# Side-chain changes in a minibinder against a Bradyrhizobium phage protein

The surface that this binder covered on its target, a phage protein from Bradyrhizobium, was formed by helices. It offered a patch of hydrophobic side chains, including phenylalanine, valine, alanine and isoleucine, with charged and polar residues among and around them.

Target sequence: MPFSVRGYYADRPQMVTKETARRAFAKAVEWHVVERFTDVTVSDGKKSYSIDEFSLAMAHQEIANTVEAAAELGPKGEGEMKFNSTTRAT

Starting sequence of the 64-residue minibinder: ELELLEELADSAEEIVRRDGKSERAVRFVRKRSRAIVELAKKGGISERKAIIYILYLIIRIIDN

A model of the two together, with the target as the first chain:
């Protein structure tokens, strides 16, 4: 399901769609920070998010994806947290 | 939020590395991410803005 990025440029509404959350987020940030759009939001088709709200959701997702990718590599025994090297003191 | 920020910064290297980017790109992401975290710790930017900037950094590296 595509993402919609909406905002106002010179009081005119603009909308683009992006295939992924990453690309939608990047466009939203570019609009807000670089292009000086106002009221920039990202929608997943169900809910509209501010850039702040979307960033928190993405941060949690990206971290979870990293953990899941490590587990998905299968039974290398690294599914256990922080059990990897003799140099780890913590 | 600071813990989330630190976790994201630590994950940034892995995200970029798993995408097949060079070790130079990985070091760049780590260095920039660390600088952003330090700025947030000093109160120079909010933790929310720091998260936004690190995510944007990761995405720009991956998409380039």
């Amino acid at each position: 399901m595509p993402f919609s990025v909406r905002g106002y440029y010179a009081d005119r509404p603009q909308m683009v769609t992006k295939e992924t959350a990453r690309r939608a987020f990047a466009k939203a940030v570019e609009w807000h920070v670089v292009e000086r759009f106002t009221d920039v939001t990202v929608s997943d088709g169900k809910k509209s998010y501010s850039i702040d709200e979307f960033s928190l959701a993405m941060a949690h997702q990206e971290i979870a994806n990293t953990v899941e990718a490590a587990a998905e590599l299968g039974p290398k025994g690294e599914g256990e947290m922080k059990f990897n090297s003799t140099t780890r003191a913590t | 939020e600071l813990e989330l920020l630190e976790e994201l910064a630590d994950s940034a290297e892995e995200i970029v590395r798993r995408d097949g980017k060079s070790e130079r790109a990985v070091r760049f992401v780590r260095k920039r991410s660390r600088a952003i975290v330090e700025l947030a710790k000093k109160g120079g930017i909010s933790e929310r803005k720091a998260i936004i900037y690190i995510l944007y950094l990761i995405i720009r590296i991956i998409d380039n």

Helix 1 of the binder lay along the target from A59 to A69. Helix 3 covered the target's stretch from R22 to E30, along with the one from I51 to A59. All structures and binding effects described here were computed, and none was measured. Each mutant was made from the best design so far and compared with it.

## R18K

The R18K mutant ranked about the same as the starting design. In helix 1, the binder's R18 had rested against target A69, whereas lysine only grazed target N65 and A69. Elsewhere, binder R48 gained a salt bridge to target D52, while binder I51 and I52 lost some packing. Lysine preserved the positive charge and a long, flexible chain, which may explain why it was tolerated. The change was not kept.

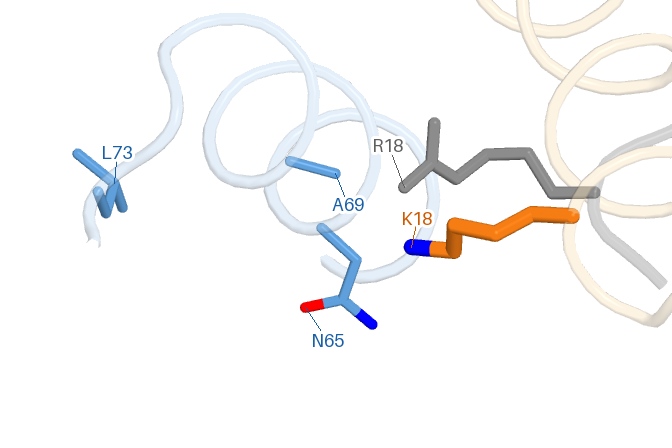
R18K beside target N65, A69 and L73, with the old side chain in gray, the new one in orange and target residues in blue. Each close-up shows one of several predicted models, with close polar atoms joined by dashes; the text follows the consensus of the predictions, so the two can differ.

## L8V and R48A

With L8V and R48A together, the binder was predicted to bind far more weakly, and both changes were dropped. Its L8, in helix 1, had packed against target A59 and I63, and its R48, in helix 3, against target L56. The mutant could not be placed reliably on the target, so its new contacts were unknown. Shortening both side chains probably removed support from both helices, but their shares of the loss could not be separated.

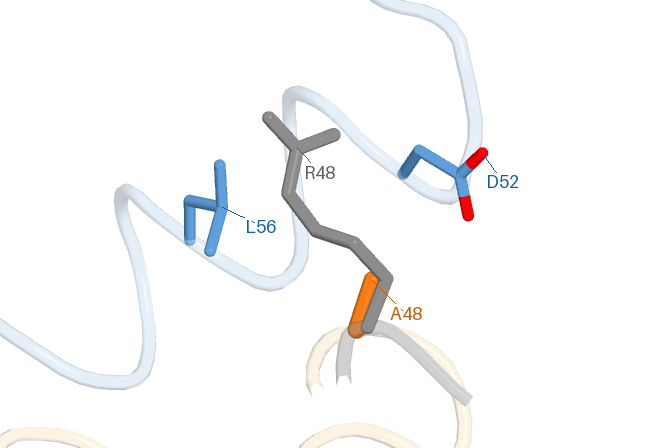
R48A near target D52 and L56, with the mutant overlaid on the earlier design's pose.

## Y56L and I59F

Combining Y56L and I59F in helix 3 gave a mutant that ranked worse. The binder's Y56 had lain against target A26, V29 and E30 and formed a hydrogen bond to E30. Leucine touched target F25, A26 and V29 but had no hydroxyl for that bond, and the salt bridge from binder R60 to target E30 disappeared too.

Phenylalanine at binder position 59 kept isoleucine's contacts with target R22 and F25 and also reached M58 and E62, while binder R48 gained a salt bridge to target D52. These additions may have been outweighed by the lost bonds to E30, although neither change was tested alone. Neither was retained.

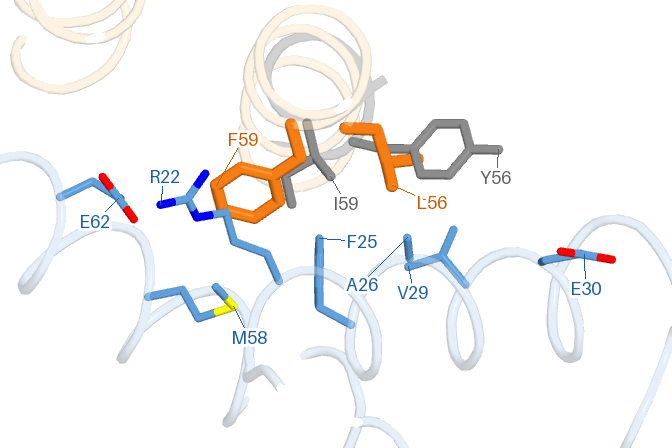
Y56L and I59F among target R22, F25, A26, V29, E30, M58 and E62.

## R18V and L55F

The mutant carrying R18V and L55F ranked far worse and was discarded. Binder R18 had contacted target A69, while binder L55, in helix 3, had sat among target F25, S55, M58 and A59. No dependable arrangement of the complex emerged afterward. A rigid aromatic ring may have fitted poorly in the space that leucine filled, though the loss of arginine's length and charge could also have contributed.

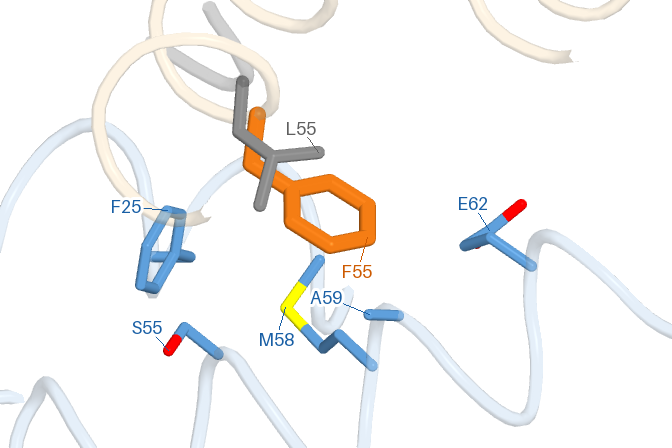
L55F with target F25, S55, M58, A59 and E62.

## Y56E

On its own, Y56E was predicted to make the binder bind more weakly. Glutamate only brushed target F25 and V29, replacing neither tyrosine's packing nor its hydrogen bond to target E30. Binder R60 lost its salt bridge to E30, and binder I52 and L55 lost contact with target I51 and A59, respectively.

A negative charge near E30 was probably unfavorable. Since the uncharged leucine had also come with a loss, a broader inference was that this site favored tyrosine's ring and hydroxyl. Y56 stayed.

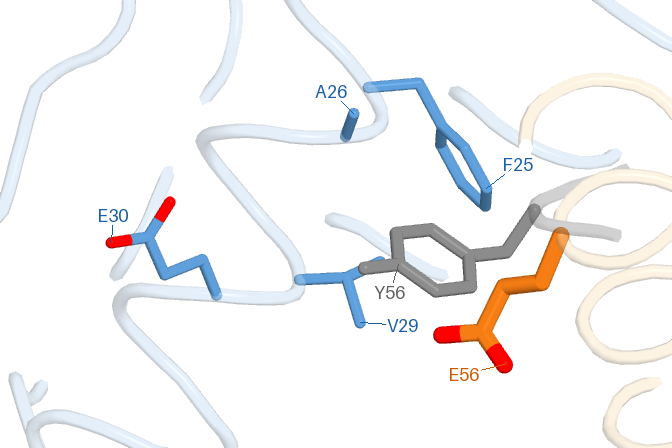
Y56E alongside target F25, A26, V29 and E30.

## L8F

The single change L8F ranked far worse. The binder's leucine had fitted against target A59 and I63, but with phenylalanine there was no trustworthy pose to inspect. Both residues are hydrophobic, so size or shape was the likelier problem. Together with the earlier mutant containing the smaller valine, this suggested a close fit for leucine, although only L8F isolated the position. L8 was retained.

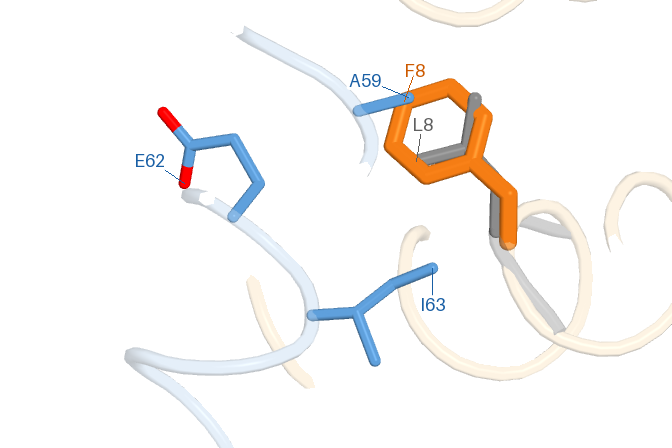
L8F near target A59, E62 and I63, with the mutant superimposed on the earlier design's pose.

## I62T

I62T left the ranking essentially unchanged. Near the end of helix 3, the binder's I62 had made only glancing contact with target R22, and threonine did the same. A side chain so little involved in the interface could apparently become smaller and more polar at little cost. The starting design remained the best design so far.

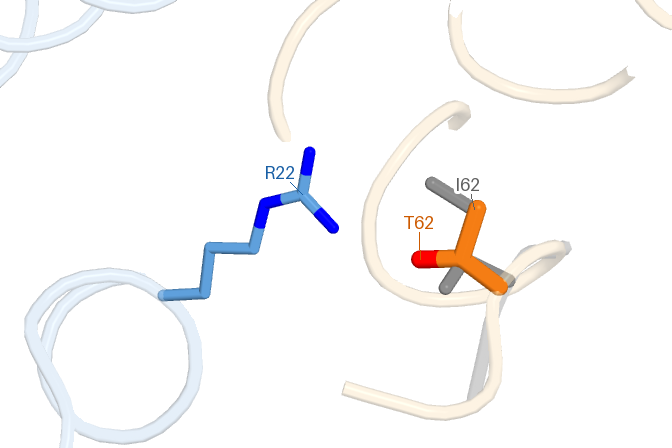
I62T next to target R22.

## E7R and S11V

With E7R and S11V in helix 1, the binder was predicted to bind more tightly. Arginine at position 7 leaned on target I63, as glutamate had. At position 11, serine had scarcely reached target I63 and T66, whereas valine packed against both.

Valine's branched, nonpolar side chain suits an isoleucine and the methyl group of a threonine, so fuller packing was a plausible explanation. The charge reversal at position 7 might also have mattered, and the credit belonged to the pair. Both changes were carried forward.

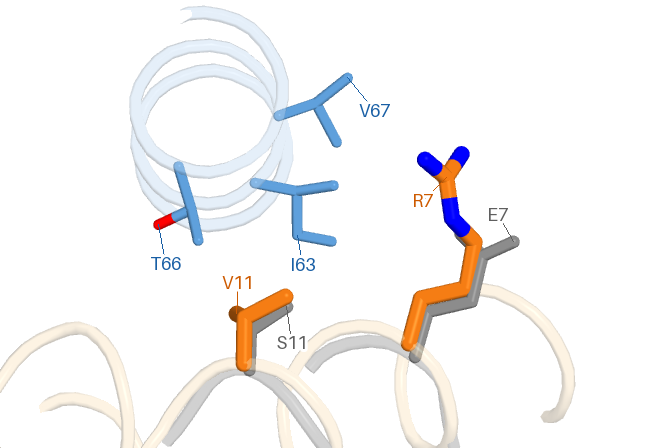
E7R and S11V with target I63, T66 and V67.

## I59Q

Against this new best design so far, I59Q ranked worse. The binder's I59 had packed against target R22 and F25. Glutamine stayed with R22 but left F25 for R23 and A26. Binder L8 lost contact with target I63 and binder L55 with target A59, although binder I15 gained contact with target E62 and binder I62 with target R22.

A polar amide was probably a poorer partner for the ring of F25. Touching that ring was no guarantee, however, as the earlier mutant containing I59F had shown. Isoleucine was kept.

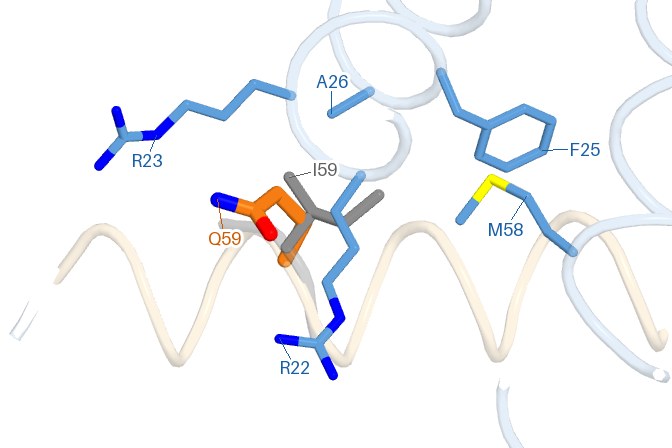
I59Q among target R22, R23, F25, A26 and M58.

## L55R and I59E

L55R and I59E together led to a prediction of far weaker binding. Both original binder residues had lain against target F25, with L55 also meeting target S55, M58 and A59, and I59 meeting target R22. The mutant's position on the target was too uncertain to assign contacts. Burying charged groups strips away their water, a cost that probably exceeded any attraction between the new glutamate and R22. The pair was rejected.

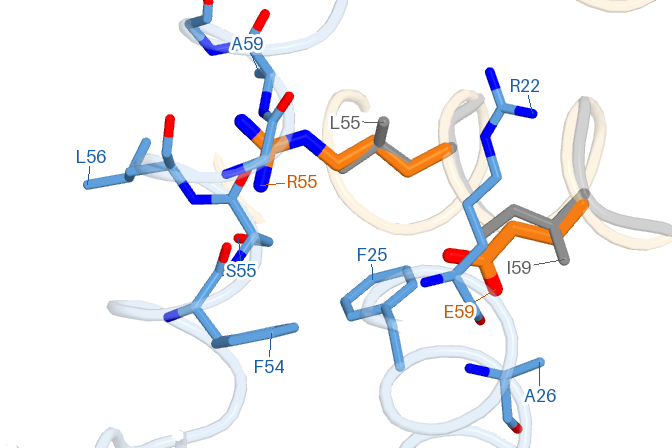
L55R and I59E overlaid on the earlier design's pose, with target residues including R22, F25, S55, M58 and A59.

## L4G and I62K

The mutant with L4G and I62K ranked far worse and was set aside. Early in helix 1, binder L4 had covered target A59 and H60, while binder I62 had only skimmed target R22. No reliable complex was obtained for the mutant. Glycine removes side-chain packing and tends to destabilize helices, making L4G a reasonable suspect. Still, lysine could have been repelled by R22, a possibility that the neutral I62T had not tested.

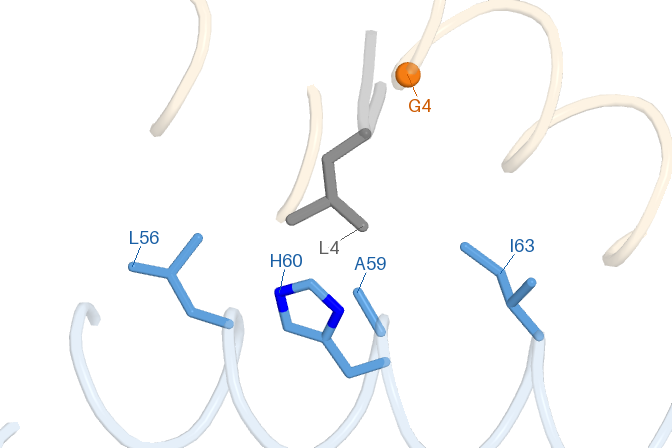
L4G near target L56, A59, H60 and I63, with the mutant placed on the earlier design's pose.

## L4Y and I52Y

Introducing L4Y and I52Y produced a binder predicted to bind far more weakly. Its L4 had contacted target A59 and H60, and its I52, in helix 3, had nestled against target F25, V29 and I51. The tyrosines' contacts could not be determined with confidence. Either ring may have been too bulky, or may have brought a hydroxyl into nonpolar surroundings. Neither change was kept.

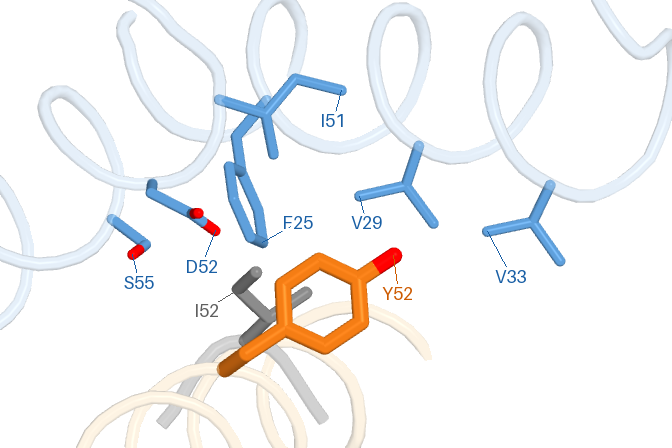
I52Y with target F25, V29, V33, I51, D52 and S55.

## D63L

D63L made no clear difference to predicted binding. At the end of helix 3, the binder's aspartate had hardly touched target R23, whereas leucine packed against it. Binder I52 meanwhile gained contact with target D52 and lost it with target V29. The new packing may simply have offset the removal of a negative charge near arginine. The change was not adopted.

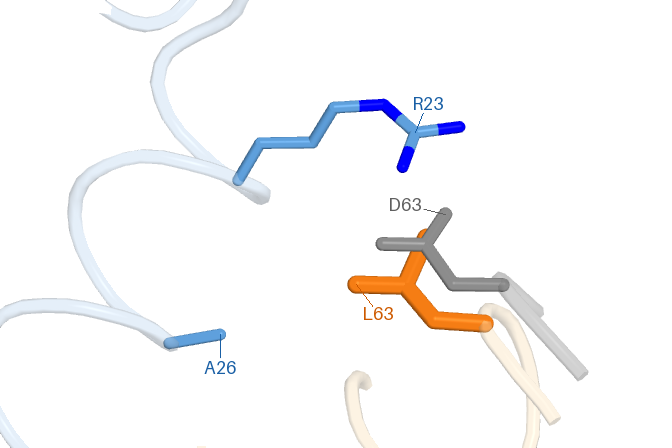
D63L beside target R23 and A26.

## D19E

The D19E mutant ranked better. In helix 1, the binder's D19 had made no consistent contact with the target, but glutamate formed a salt bridge with target R22. Glutamate carries the same charge as aspartate on a chain one carbon longer, and that extra reach probably made the pairing possible. The gain came even though binder I52 lost contact with target V29. D19E joined E7R and S11V in the best design so far.

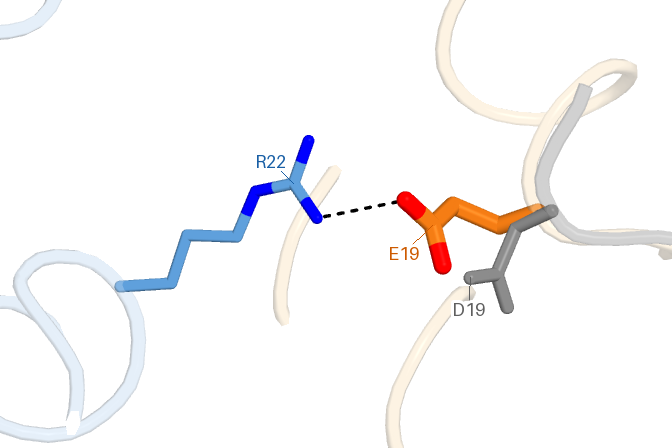
D19E next to target R22.

## R60K

With R60K, the binder was predicted to bind about as tightly as before. Its R60, in helix 3, had paired with target E30 in the starting design but had no persistent contact in the best design so far. Lysine formed a salt bridge to E30 without improving the ranking, which suggested that this ion pair contributed little by itself. Arginine stayed.

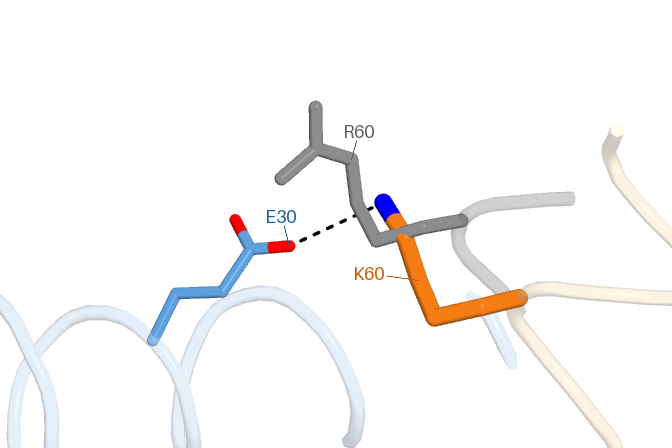
R60K alongside target E30.

## D63L in the presence of E19

Tried again with D19E in place, D63L ranked level with the best design so far. Leucine once more turned a marginal contact with target R23 into packing, and once more it was not kept. The repeat showed that an added contact need not improve a prediction.

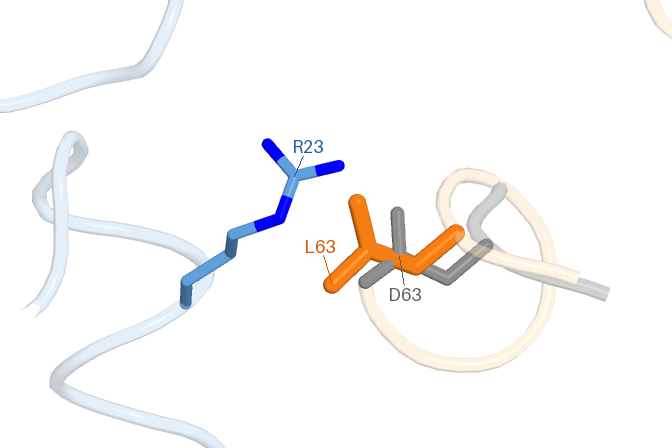
D63L with target R23.

## E1S

The E1S mutant was predicted to bind more tightly, and the change was kept. Position 1 lay in the loop at the binder's N-terminus, where neither glutamate nor serine made lasting contact with the target. The contacts did not explain this gain.

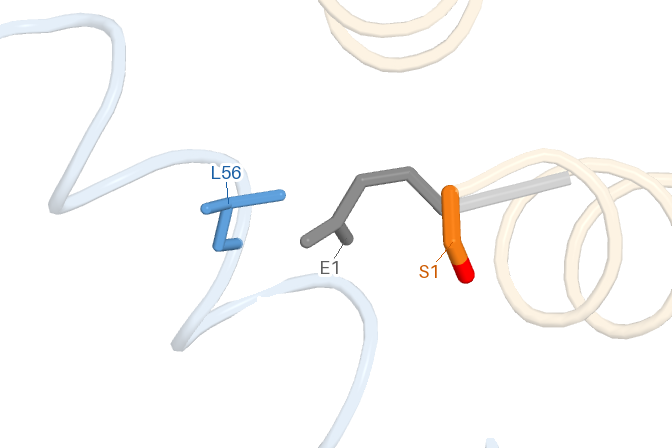
E1S shown with target L56.

## The resulting design

The best design overall carried E1S, E7R, S11V and D19E, and it ranked far better than the starting design.

Final sequence: SLELLERLADVAEEIVRREGKSERAVRFVRKRSRAIVELAKKGGISERKAIIYILYLIIRIIDN

Its interface was predicted with confidence. Binder V11 packed against target I63 and T66, and salt bridges joined binder E19, R48 and R60 to target R22, D52 and E30, respectively. Binder R18 formed a hydrogen bond to target T66, though it also lay close to the like charge of target R22.

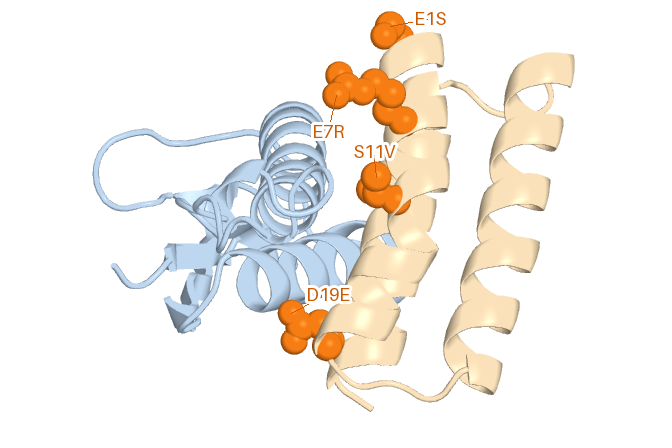
The whole final complex, with the target in pale blue, the binder in pale orange and the side chains changed from the start as orange spheres.

## What this target wanted from a binder

The predictions favored a center of medium-sized aliphatic side chains on the binder: L4 and L8 against target A59 and its neighbors, and I52, L55 and I59 around target F25. Beside these, they favored tyrosine at binder position 56, with its ring against target A26 and V29 and a hydrogen bond to E30. Along helix 1, they preferred R7 and V11 together near target I63, and an acidic residue at position 19 long enough to reach target R22. Serine was favored at position 1 for no evident structural reason, while R18K, R60K, I62T and D63L made little difference.

The predictions argued against replacing Y56 with leucine or glutamate, and against shrinking the central side chains or making them aromatic, polar or charged. That evidence was firmest at binder positions 8, 56 and 59, where single changes were tested. At positions 4, 52 and 55 it came only from paired changes, but every such pair ranked far worse.